# Designing a nanobody against a DUF6916 domain protein

The target is a DUF6916 domain-containing protein from an Acidobacteriota bacterium, and the sequence shown may be a single domain of it.

Target sequence: MLDQLTIETFEPLVGTTFWLHTQDETGRRKIQLRLERAAKVMESEAAHLPRNPFSLYFLGPGSIYLEQKIYHLTQEDAFPEGLDIFLVPISKEANGYQYEAVFV

Starting nanobody (VHH): QVQLQESGGGLVQAGGSLRLSCAASGSTSGFYIMGWYRQAPGKEREFVAAIFSGGSTRYADSVKGRFTISRDNAKNTVYLQMNSLKPEDTAVYYCAVLLREHPFGMYWGQGTQVTVSS

Predicted structure:
């Protein structure tokens, strides 16, 4: 299932909005993430893996910090039912927090 | 089983045009994504263009304004109109789809060669 996904599934989605679904004290929340980039991992690291590994980079709002965790993300065009994706915060930038999802 | 049949490749002079077609069969619920990718000799496969089930389109920066993706839902066929071709567009072009009933990975065609001479 998730292990069958490849970078090519996400390349057409670069620049589009993903919605992160979470819950806080006030109820269910949706947080907008922009898929900023999809990038392959170095080929030498991929030689023994069942698929070529890749990373997705998301930009989220600077007002909300998302801890390292599995989140449910939807995308209107390709994943309306969603995917459960492990996100890792990697930086804070002027326009928000950046997160990485690694697919191995 | 999903089957993808590409056609329309060939040799063309720089500045010329080609139209690629990809006929898809075997889907029961249609596609989230229908797209084109290409691989030049010695390079990694790269995204070219995609059309989504809702009709919106996406393009790689290198082809914007020159290539147009479209589809015929009745025929389950996607097209890539390639205008103002450059030698850099030389590659094997692959059709790929993301199925609605099985969105776990792309299904790929066998590819069609496009060669743009200078």

The site on the target combines a helical stretch around Glu8, Thr9, Pro12 and Leu13, the nearby Met1 and Leu5, and a loop from Asp77 to Glu81. Numbering runs sequentially along each chain, without an antibody numbering scheme.

All structures and outcomes here come from computational prediction and assessment of the interface, not from measurement. Each design makes replacements in the template, the best nanobody so far, and is compared with it. Residues belong to the nanobody unless assigned to the target.

## Aspartate in place of Tyr32

With aspartate at this CDR1 position, predicted binding is weaker. Tyrosine lies against target Asp77, Ala78 and Pro80, whereas aspartate reaches only Asp77. A short acidic side chain probably suits this acidic loop poorly.

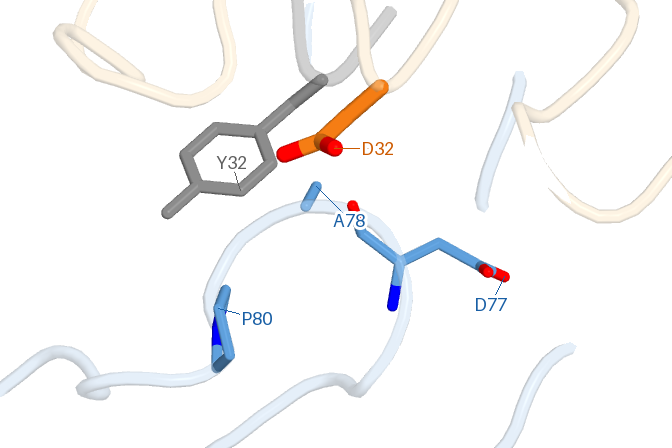
Aspartate in place of Tyr32 near target Asp77, Ala78 and Pro80, with the old side chain gray, the new one orange and target residues blue. Dashes in these pictures mark polar contacts in a single prediction; some don't hold up in repeat predictions, and the text doesn't count them.

## Lysine in place of Tyr32

Lysine here leaves predicted affinity about the same. It forms a hydrogen bond to the backbone of target Ala78 and a salt bridge with Glu81, but gives up tyrosine's packing. Gain and loss may cancel, and the template stays.

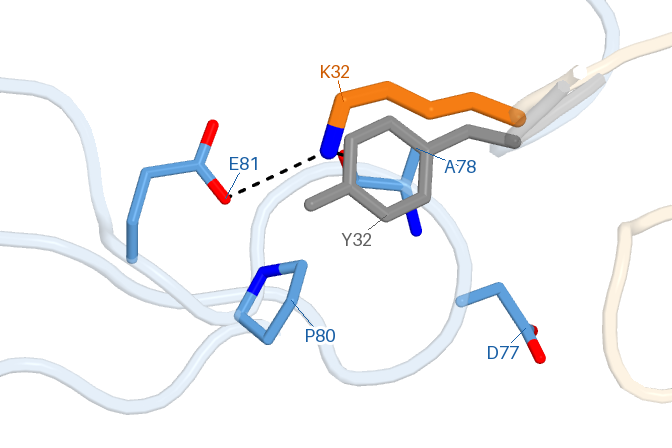
Lysine in place of Tyr32, with target Ala78, Pro80 and Glu81.

## Arginine in place of Phe52, tyrosine in place of Arg58

This CDR2 pair is predicted to weaken binding greatly. In the template, Phe52 covers target Pro12, Leu13 and Asp77, and Arg58 hydrogen-bonds to the backbone of target Val14. The design has no reliable binding orientation, so its contacts cannot explain the loss.

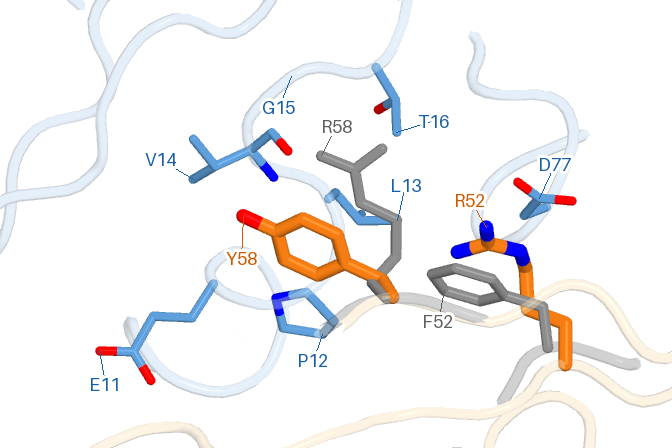
Arginine in place of Phe52 and tyrosine in place of Arg58, overlaid on the earlier pose near target Pro12, Val14 and Asp77.

## Glycine in place of Leu98

Glycine at this CDR3 position makes little difference to predicted binding. Leucine's contacts with target Thr9, Ala78 and Phe79 disappear, while Ser56 gains a hydrogen bond to target Asp77. Leucine seems dispensable here, though the template keeps it.

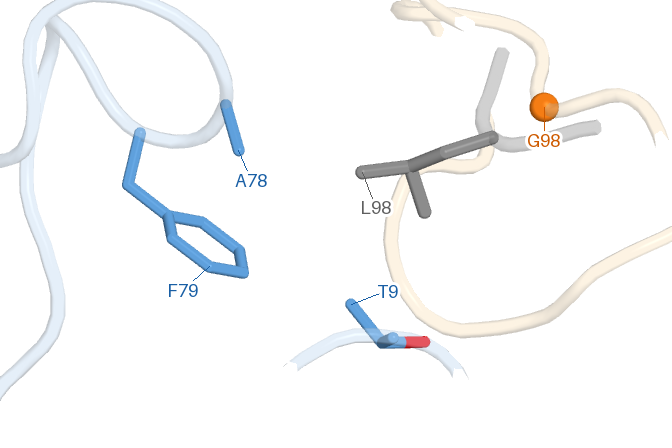
Glycine in place of Leu98, with target Thr9, Ala78 and Phe79.

## Isoleucine in place of Arg58, tyrosine in place of Gly105

Predicted affinity decreases sharply with these replacements. Isoleucine cannot supply arginine's hydrogen bond, and tyrosine adds bulk where CDR3 grazes target Gln4, Leu5 and Thr9. Either could matter, but the modelled complex is too uncertain to tell.

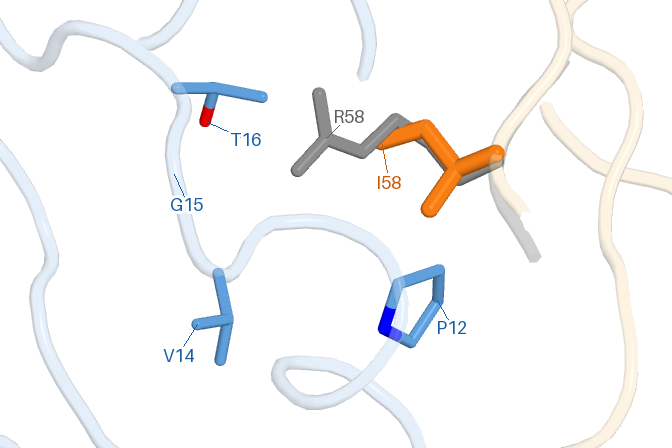
Isoleucine in place of Arg58, with target Pro12, Val14 and Thr16.

## Glycine in place of Ala50, threonine in place of Met106

With both side chains shortened, the design is predicted to bind much more weakly. Glycine loses alanine's contact with target Pro12, and threonine only brushes target Thr9, which methionine rests against. Phe52 also leaves Pro12, and Phe104 loses its backbone hydrogen bond to target Leu5. The fit along the helix probably loosens.

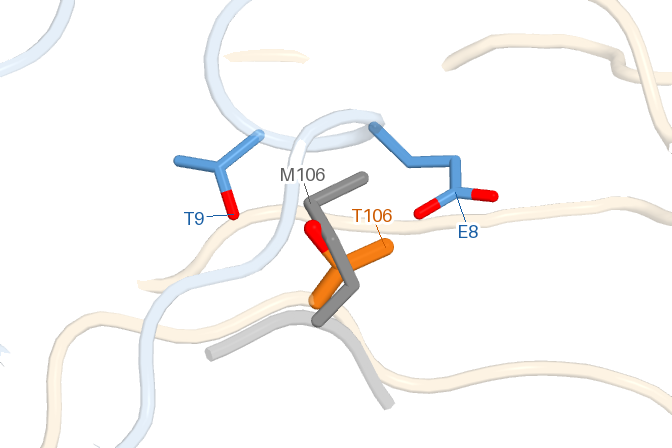
Threonine in place of Met106, with target Glu8 and Thr9.

## Asparagine in place of Arg58, histidine in place of Gly105

Predicted affinity increases with this pair, and the design becomes the template. Asparagine hydrogen-bonds to the target backbone at Pro12 as well as Val14, suggesting that a compact amide fits there. Histidine makes no lasting contact, although neighbouring Phe104 trades its hydrogen bond to target Leu5 for packing. Neither replacement is tested alone.

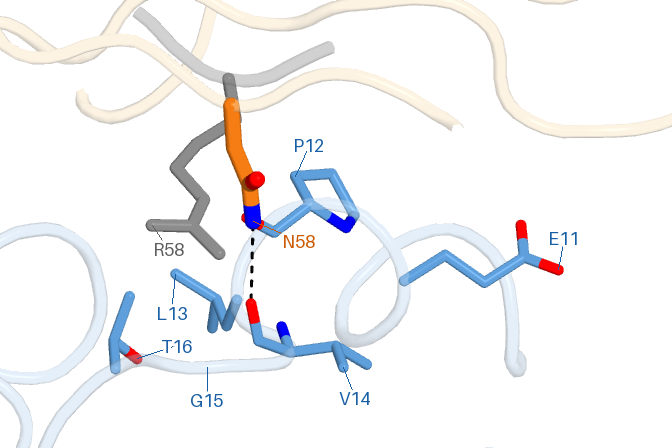
Asparagine in place of Arg58, with target Pro12 and Val14.

## Tyrosine in place of Phe52

Tyrosine here is predicted to weaken binding markedly. It keeps phenylalanine's contacts with target Leu13 and Asp77, and hydrogen-bonds to the Pro12 backbone instead of lying against that residue. Housing a hydroxyl beside this nonpolar patch may cost more than the bond returns.

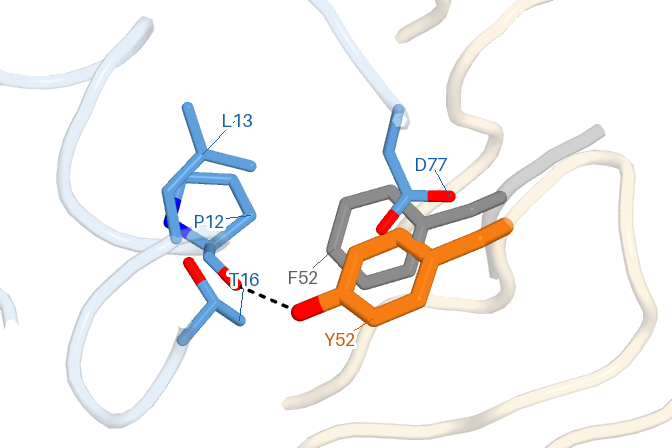
Tyrosine in place of Phe52, with target Pro12, Leu13 and Asp77.

## Arginine in place of Tyr32

With arginine at position 32, predicted binding is stronger, and the replacement is carried forward. Like lysine, it hydrogen-bonds to the backbone of target Ala78 and pairs with Glu81. It also retains tyrosine's packing against Ala78 and Pro80, which may explain the gain that lysine misses.

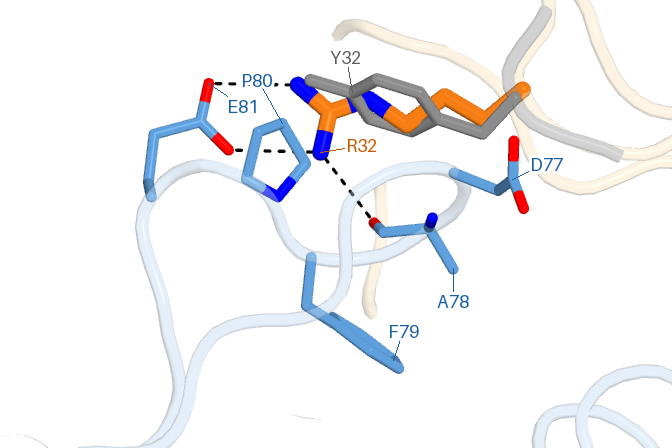
Arginine in place of Tyr32, with target Ala78, Pro80 and Glu81.

## Leucine in place of Ile33, leucine in place of Phe52

The design with both leucines is predicted to bind more tightly and becomes the template. Leu33 meets target Pro12, as isoleucine does in the preceding template. Leu52 lets go of Pro12 but stays against target Leu13 and Asp77, while Ser53 and the Gly54 backbone gain hydrogen bonds to Asp77. The smaller side chain at 52 may let CDR2 settle closer, though Leu33 could contribute.

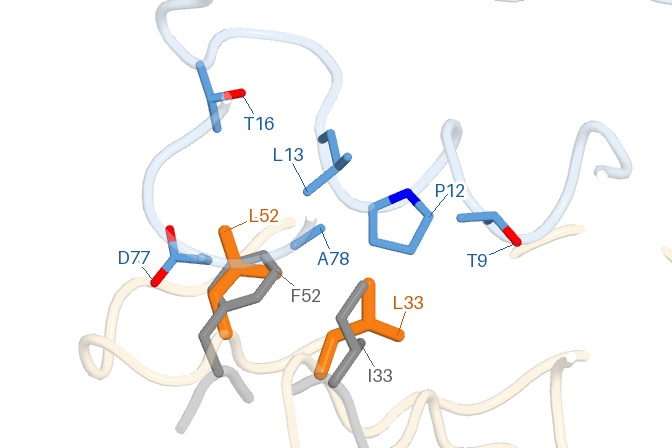
Leucines in place of Ile33 and Phe52, with target Pro12, Leu13 and Asp77.

## Arginine in place of Leu52, histidine in place of Ser53

These replacements make predicted binding far weaker. Arginine gains a salt bridge with target Asp77 and a hydrogen bond to the Pro12 backbone, but abandons Leu13. The hydrogen bonds from positions 53 and 54 to Asp77 vanish. The new charge pair apparently cannot repay these losses.

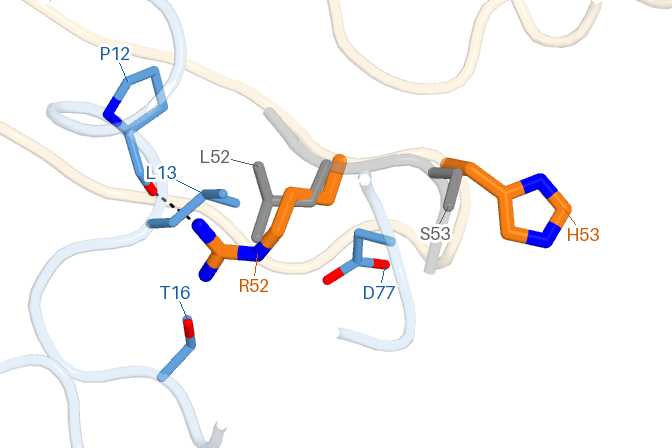
Arginine in place of Leu52 and histidine in place of Ser53, with target Pro12, Leu13 and Asp77.

## Arginine in place of Ser53, glycine in place of Leu98

Predicted affinity decreases steeply with this combination. Arginine merely skims target Asp77, losing serine's hydrogen bond, and glycine removes leucine's faint contact with target Thr9 and Ala78. Since Gly98 is tolerated in the starting nanobody, Arg53 is the likelier cause, though the template has since changed.

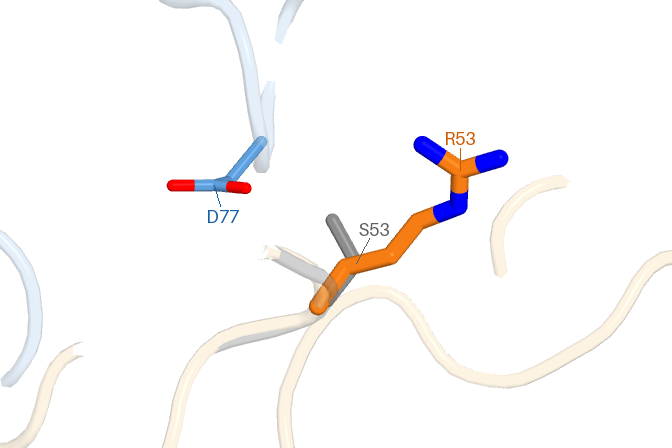
Arginine in place of Ser53, with target Asp77.

## Tyrosine in place of Leu33, asparagine in place of Leu98

Together, these are predicted to weaken binding substantially. Tyrosine extends beyond target Pro12 to Leu13, Ala78 and the Thr9 backbone, while asparagine has no stable contact. Meanwhile, Arg32 loses its hydrogen bond to target Ala78, and Leu52 leaves target Leu13. The large ring may crowd its neighbours.

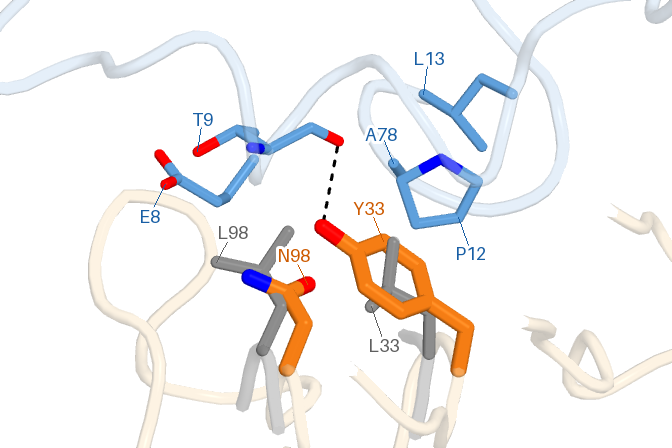
Tyrosine in place of Leu33 and asparagine in place of Leu98, with target Thr9, Pro12, Leu13 and Ala78.

## Phenylalanine in place of Leu52, tyrosine in place of Phe104

With these aromatic replacements, predicted affinity decreases. Tyr104 keeps the contacts with target Met1, Leu5 and Leu83. Phe52 regains target Pro12, but Ser53 and Gly54 lose their hydrogen bonds to target Asp77. This fits the idea that leucine gives CDR2 room, without ruling out a cost from Tyr104.

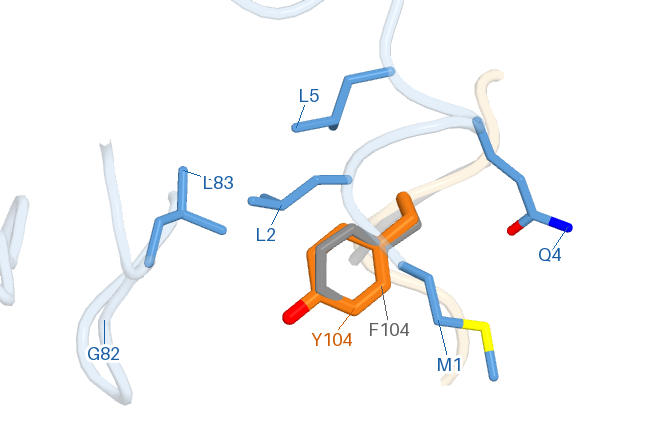
Tyrosine in place of Phe104, with target Met1, Leu5 and Leu83.

## Phenylalanine in place of Asn58

Phenylalanine here is predicted to bind far more weakly. Asparagine nestles against target Pro12 and hydrogen-bonds to its backbone, whereas the ring rests on target Thr16. Losing that close polar fit probably accounts for the drop.

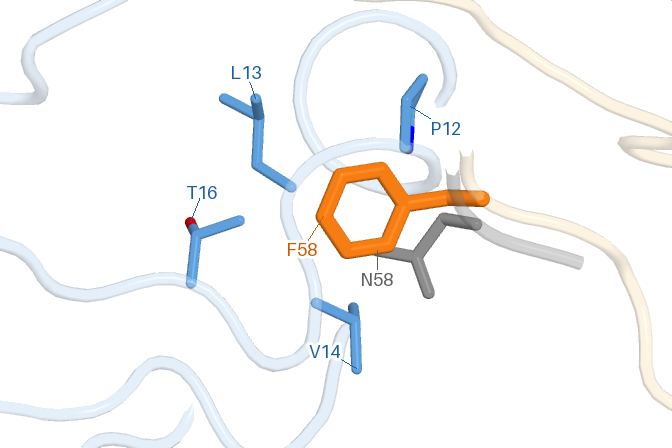
Phenylalanine in place of Asn58, with target Pro12 and Thr16.

## Asparagine in place of Arg32, alanine in place of Ser53

Predicted binding is weaker with this pair. Asparagine preserves the hydrogen bond to target Ala78 but cannot form the salt bridge with Glu81. Alanine touches target Asp77 but lacks serine's bonding hydroxyl. Either loss could contribute.

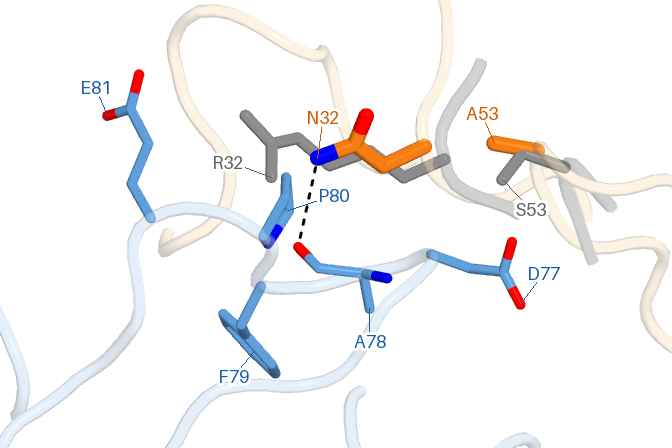
Asparagine in place of Arg32 and alanine in place of Ser53, with target Asp77, Ala78 and Glu81.

## Tyrosine in place of Arg32

Restoring tyrosine is predicted to weaken binding greatly. The ring covers target Asp77, Ala78 and Pro80, but the Ala78 hydrogen bond and Glu81 salt bridge are gone. This single reversal supports arginine's value and suggests that packing alone serves this loop less well.

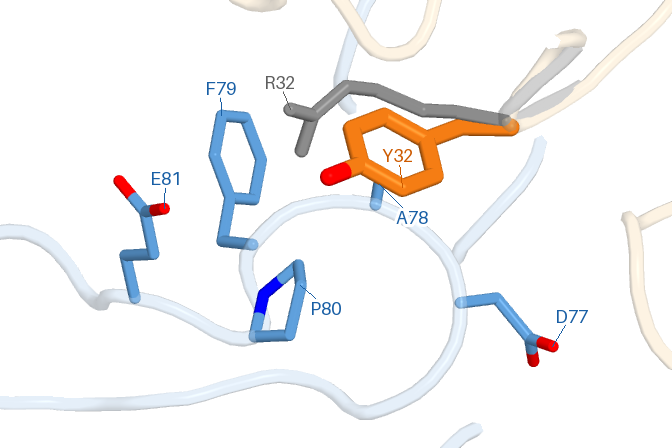
Tyrosine in place of Arg32, with target Asp77, Ala78, Pro80 and Glu81.

## Methionine in place of Phe104

With methionine in this CDR3 position, predicted affinity is essentially unchanged. It loses phenylalanine's contact with target Met1 but keeps Leu5 and Leu83, so a flexible hydrophobic chain seems sufficient. The template retains phenylalanine.

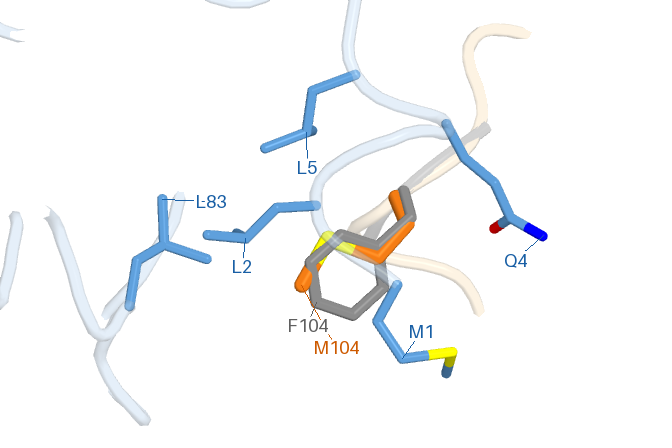
Methionine in place of Phe104, with target Met1, Leu5 and Leu83.

## Isoleucine in place of Ala50, arginine in place of Asn58

This design is predicted to bind more weakly. Isoleucine still touches target Pro12, and arginine hydrogen-bonds to the target backbone at Pro12 and Val14 while leaning on Thr16. However, Leu33 loses target Pro12 and Leu52 loses target Leu13. The larger side chains may displace these leucines.

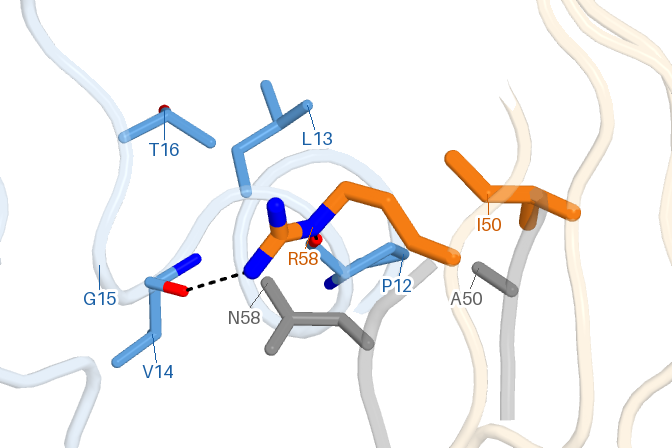
Isoleucine in place of Ala50 and arginine in place of Asn58, with target Pro12, Val14 and Thr16.

## The resulting nanobody

The best design overall is the template set by the paired leucine replacements, carrying Arg32, Leu33, Leu52, Asn58 and His105. It is predicted to bind far more tightly than the starting nanobody, and its interface is modelled with confidence.

Final sequence: QVQLQESGGGLVQAGGSLRLSCAASGSTSGFRLMGWYRQAPGKEREFVAAILSGGSTNYADSVKGRFTISRDNAKNTVYLQMNSLKPEDTAVYYCAVLLREHPFHMYWGQGTQVTVSS

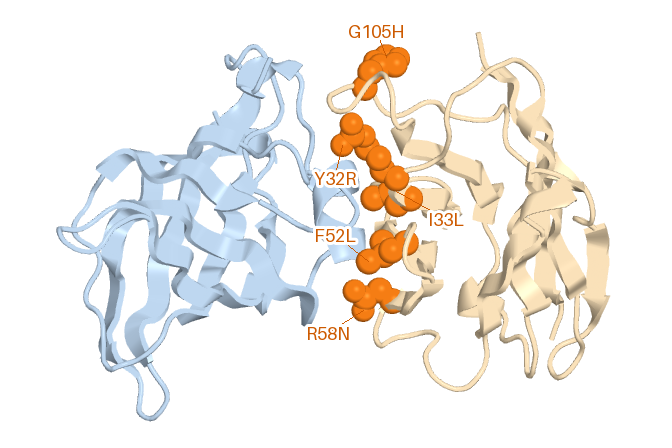
The whole final complex, with the target pale blue, the nanobody pale orange and side chains that differ from the start as orange spheres.

## What this target wants from a binder

At the target's acidic loop, the predictions favor arginine at position 32, combining contact with Ala78 and a salt bridge to Glu81. They also favor small Ser53 and Gly54, hydrogen-bonding to target Asp77.

Around target Pro12 and Leu13, they favor modest nonpolar side chains, namely Leu33, Ala50 and Leu52, with Asn58 bonding to the target backbone. Position 104 accepts phenylalanine or methionine against target Leu5 and Leu83. Framework residues, never varied here, complete the interface: Tyr37, Arg45 and Trp108 meet target Glu8, Phe47 meets target Glu11 and Pro12, and Glu44 pairs with target Lys40.

The predictions argue against aspartate at 32, tyrosine at 52 and phenylalanine at 58. On the less direct evidence of paired replacements, they also disfavor arginine at 52, bulk at 33, 50 or 53, and shortening 50 and 106 together. A new contact tends not to help when it costs neighbouring residues theirs.